Q: What surface of the target does this binder cover? The target is a bacterial zinc-binding protein, and the binder is a 76-residue minibinder.

Target: MPKNNLPLVYSCSGCSSAAQTANMIAIKMDREEIAEMSCIAGVGGDVKPLVKTAKSGRNIIAIDGCPLACCKNCLDRHEVKPKHHFVLSDFEVQKIMGEDPNPDQYASCYNKILELIK

Starting binder: GSVRVRLDSGKVVLAEILSEEQMGSYIIWFVLVEGRHMSLVYDERRATIRLLFQNEVLYSAVSERARRLARRLEAQ

A: A mostly helical patch, running from target P101 to K118 and taking in M24 and K28. The binder lays its strands and loops across it. All structures and binding effects here are computed rather than measured, and may be mistaken. Each mutant is made from and compared with the reference, the best design so far, which is initially the starting binder.

Q: Does the binder mutant S19->P + Y26->R lose affinity for the target?

A: Yes, predicted affinity falls. In the reference, binder S19 hydrogen-bonds to target K28, and binder Y26 rests against target P103. The mutant has no reliable bound structure. Proline may disturb the second strand, but this pair does not separate the two effects.

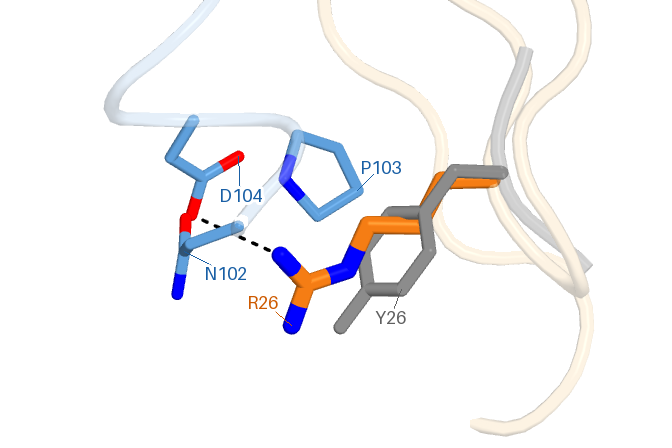
Binder Y26->R is shown near target N102, P103 and D104, with the old side chain gray, the new one orange and target residues blue. Each close-up shows one of several predicted models, with close polar atoms joined by dashes; the text follows the consensus of the predictions, so the two can differ.

Q: Should M23->L + H37->V be considered a gain-of-binding mutant?

A: No, it is predicted to lose binding. Binder M23 nestles among target M24, P101, P103 and Y106, while binder H37 touches target N111 and L114 and hydrogen-bonds to E115. The new contacts are uncertain, but leucine has less reach than methionine, and valine's side chain cannot hydrogen-bond.

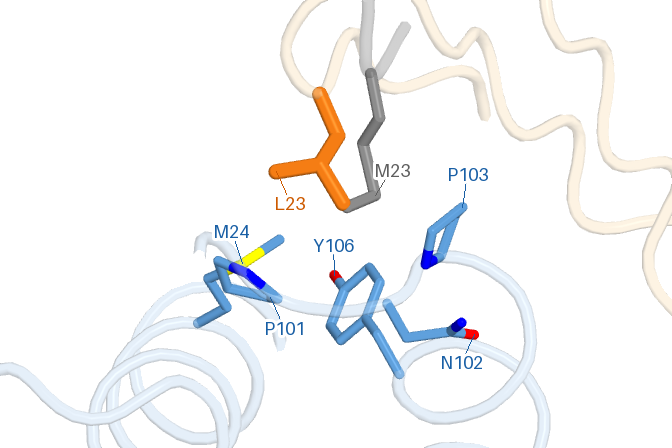
Binder M23->L appears among target M24, P101, P103 and Y106.

Q: What would you expect from F30->Q + L52->Q?

A: Expect weaker binding. Binder F30 lies against target K28, Y106, A107 and Y110, and binder L52 against target D104. The mutant cannot be placed with confidence; polar glutamines probably substitute poorly for these hydrophobic side chains.

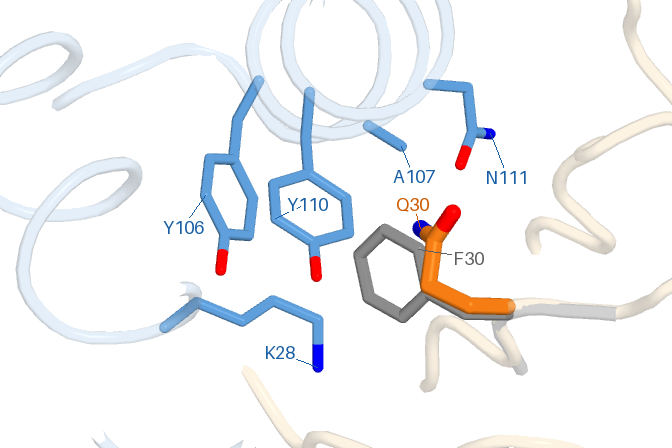
Binder F30->Q is overlaid on the reference pose, beside target K28, Y106, A107 and Y110.

Q: Does F30->H + S39->Y lose affinity?

A: Yes, the predicted loss is large, and no clear binding arrangement emerges. Histidine puts a smaller, more polar ring where binder F30 meets the target's tyrosines. Binder S39 only grazes target A107 and N111, and a bulky replacement might crowd that helix.

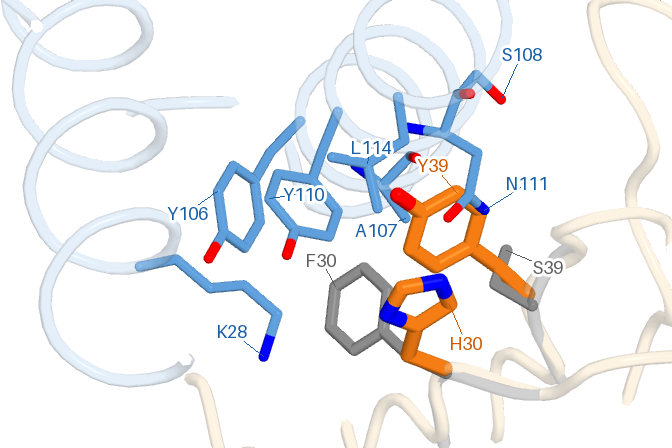
Binder F30->H + S39->Y is overlaid on the reference pose, near target Y106, A107, Y110 and N111.

Q: Does F30->G + L52->A count as a gain in binding?

A: No, modelled binding weakens. Glycine removes the ring that meets target Y106 and Y110, and alanine shortens the side chain touching target D104. Lost packing is a plausible cause, though the mutant's position is unresolved.

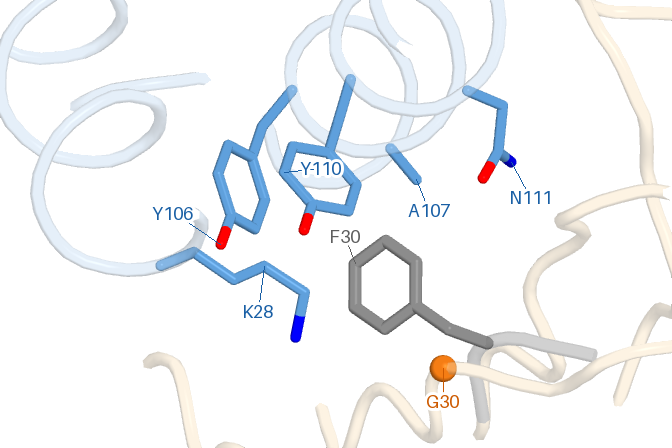
Binder F30->G is shown with target K28, Y106, A107 and Y110.

Q: What would you expect from F30->Y alone?

A: Expect weaker binding, with no dependable pose. This mutation adds just a hydroxyl to the ring lying among target K28, Y106, A107 and Y110. The site may lack room for it, or may bury it without a hydrogen-bond partner.

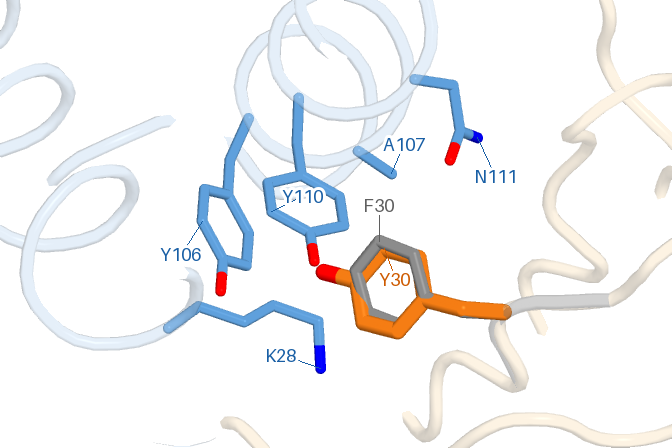
Binder F30->Y is superimposed on the reference pose, with target K28, Y106, A107 and Y110.

Q: Does S39->W cost affinity?

A: Yes, affinity is predicted to drop. Binder S39, on the fourth strand, only brushes target A107 and N111, but light contact need not mean spare room. Tryptophan may be too large, although its contacts cannot be established.

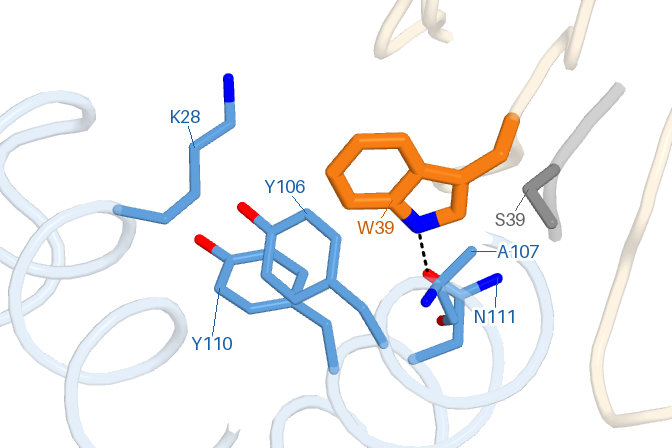
Binder S39->W appears near target A107, Y110 and N111.

Q: Should L32->I + R50->K be considered a gain-of-binding mutant?

A: No, computed binding declines. Binder L32 has no consistent target contact, while binder R50 forms a salt bridge with target D104. Both mutations are conservative, and lysine keeps the charge. Without a trustworthy mutant pose, the contacts leave this loss unexplained.

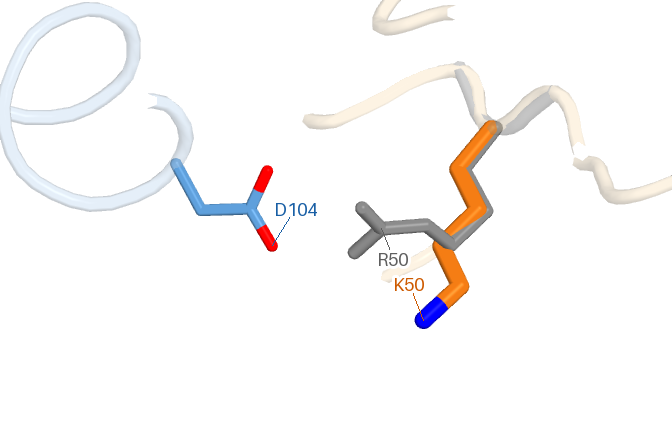
Binder R50->K is overlaid on the reference pose beside target D104.

Q: What would you expect from Y26->R + I28->M?

A: Expect roughly unchanged binding, so the reference stays. Binder R26 keeps the contact with target P103 and adds a salt bridge to D104. Binder M28 touches target P103 and Y106 as isoleucine does, but loses A107. A gain and a loss may cancel, or both may matter little. This also points toward proline as the likelier problem in S19->P + Y26->R.

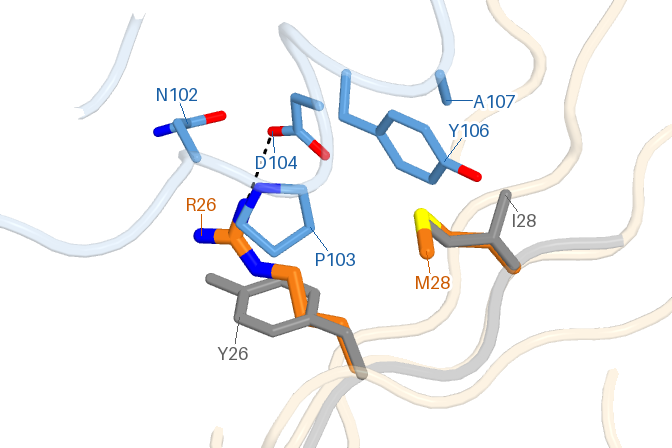
Binder Y26->R + I28->M is shown with target P103, D104, Y106 and A107.

Q: Does I28->W + R50->V lose affinity?

A: Yes, predicted affinity falls sharply, leaving no credible bound arrangement. Binder I28 fits against target P103, Y106 and A107, where tryptophan may be too bulky. Valine also cannot make binder R50's salt bridge to target D104. Either change could contribute.

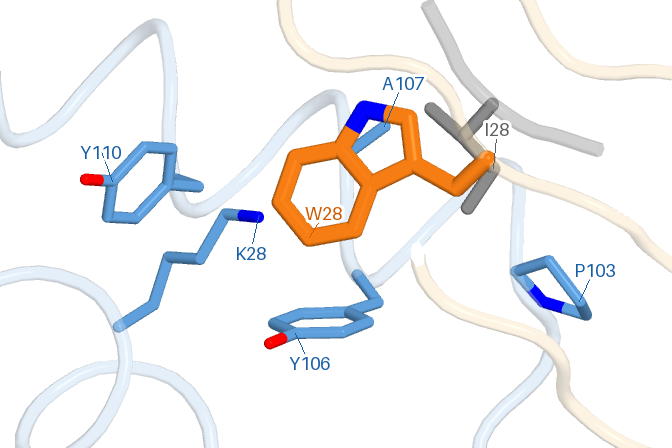
Binder I28->W appears beside target P103, Y106, A107 and Y110.

Q: Is H37->V + N55->K a gain-of-binding mutant?

A: No, it is predicted to bind less well, and its placement is uncertain. Valine cannot reproduce binder H37's side-chain hydrogen bond to target E115. Binder N55, in a loop, skims target E92, S108 and K112, so a lysine there might be repelled by K112.

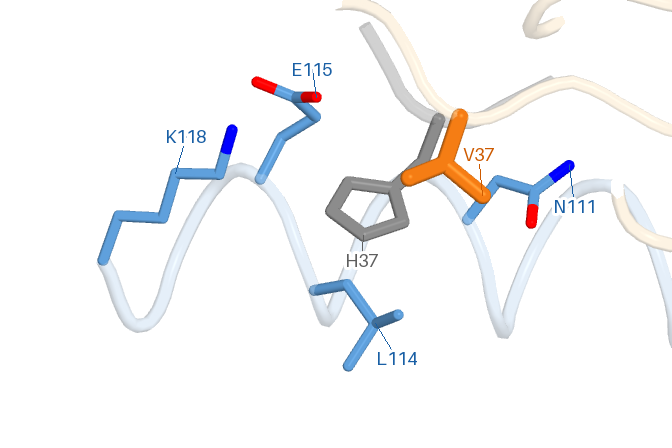
Binder H37->V is shown with target N111, L114, E115 and K118.

Q: What would you expect from R50->H + E74->Q?

A: Expect stronger binding, and this mutant becomes the reference. On the fifth strand, binder H50 replaces the salt bridge to target D104 with a hydrogen bond. Position 74, in the binder's helix, has no lasting target contact before or after. Elsewhere, binder N55 gains a hydrogen bond to target S108, and binder M23 loses contact with target Y106. The binder may settle a little differently, but neither mutation can take sole credit.

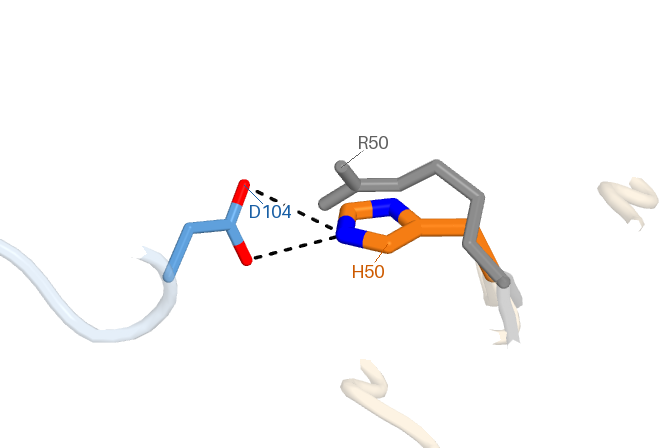
Binder R50->H appears beside target D104.

Q: Does M23->L + N55->L lose affinity against this reference?

A: Yes, the computed loss is large. Binder M23 still touches target M24, P101 and P103, and binder N55 now hydrogen-bonds to target S108. The mutant's contacts are unknown, but leucine cannot make that side-chain bond and may fit methionine's site poorly.

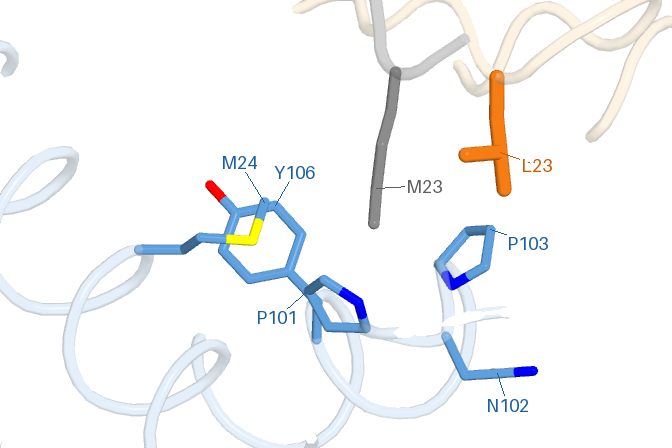
Binder M23->L is superimposed on the reference pose, near target M24, P101, P103 and Y106.

Q: Should Q54->G be considered a gain in binding?

A: No, predicted binding is far weaker, with no convincing pose. Binder Q54 leans on target K112 and hydrogen-bonds through its backbone to target S108. Glycine removes the side chain and may loosen the loop that presents that bond.

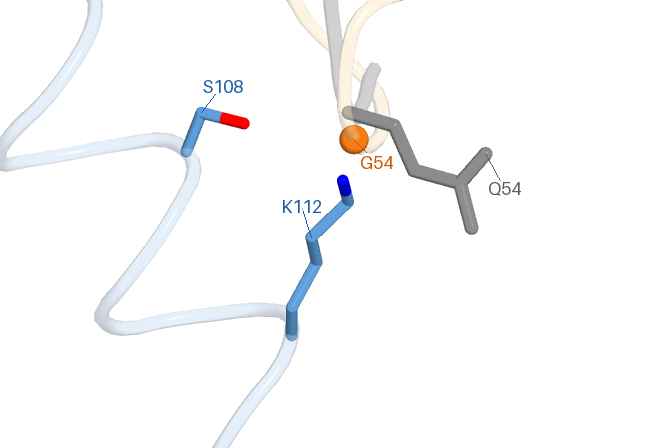
Binder Q54->G is shown with target S108 and K112.

Q: What would you expect from Y26->H?

A: Expect stronger binding, so the mutation joins the reference. Binder H26, on the third strand, rests against target P103 just as tyrosine does. The smaller ring may suit this spot, but the unchanged contact does not explain the gain.

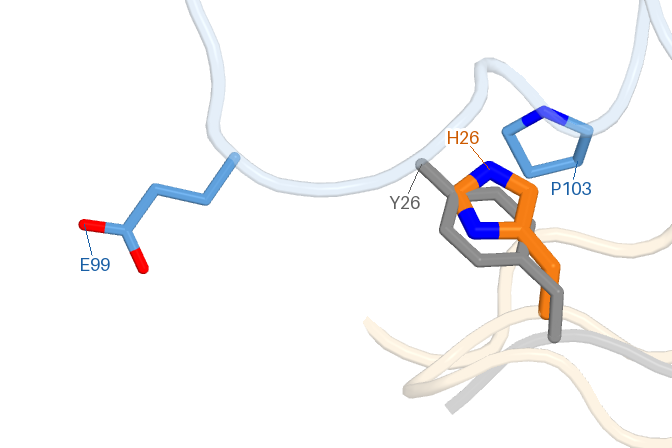
Binder Y26->H appears with target E99 and P103.

Q: Does L40->F + Q54->G lose affinity?

A: No, it gains predicted affinity, and both mutations are kept. Binder position 40, on the fourth strand, makes no persistent target contact as either residue. Binder G54 preserves the backbone hydrogen bond to target S108, and its neighbour N55 gains one to target K112. Glycine may let the loop adjust, yet alone it fares badly in the earlier reference. Its effect apparently depends on binder F40, H26 or both.

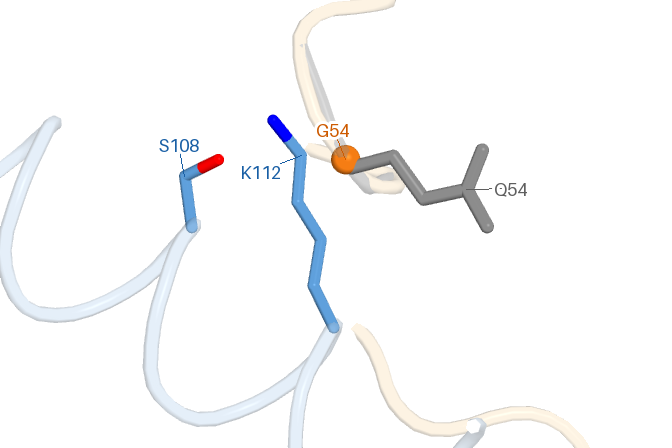
Binder Q54->G is drawn beside target S108 and K112.

Q: Which design is best overall?

A: This last reference, which carries Y26->H + L40->F + R50->H + Q54->G + E74->Q. It is predicted to bind far better than the starting binder, with a confidently modelled interface.

Final binder: GSVRVRLDSGKVVLAEILSEEQMGSHIIWFVLVEGRHMSFVYDERRATIHLLFGNEVLYSAVSERARRLARRLQAQ

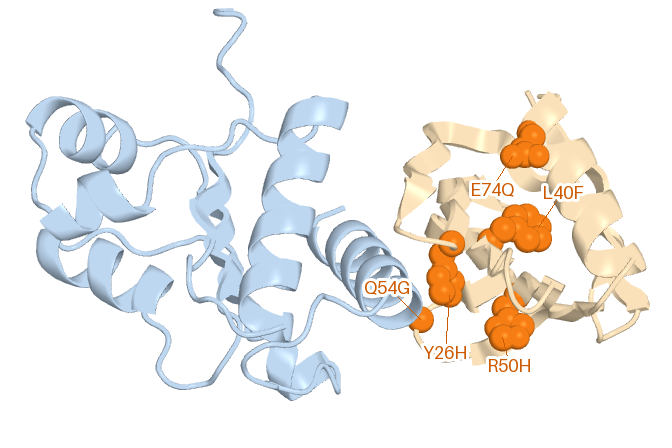
The whole final complex shows the target in pale blue and the binder in pale orange, with side chains that differ from the start as orange spheres.

Q: What does this target want from a binder?

A: The predictions favor a hydrophobic centre: binder F30 against target K28, Y106, A107 and Y110, with binder M23 and I28 around target P103. Phenylalanine is preferred even to tyrosine at binder position 30, and histidine to tyrosine at 26. Support for methionine at 23 and a medium-sized hydrophobic residue at 28 is less direct, since those positions change only in pairs.

Around that centre, they favor polar partners. Binder S19 and E21 engage target K28, binder H37 bonds to target E115, and the small binder S39 bonds to target N111 in the final design. There, binder N55 also reaches target E92, S108 and K112. The backbones of binder G35, M38 and G54 bond to target K118, N111 and S108, respectively. Binder L52 covers target D104, where a salt bridge appears dispensable.

On the binder, the predictions argue against proline in the second strand, smaller or more polar residues at 30, bulky rings at 28 or 39, and giving up the hydrogen-bonding side chains at 37 and 55, though much of that evidence comes from paired mutations. They favor glycine at 54 only in the design that also carries H26 and F40.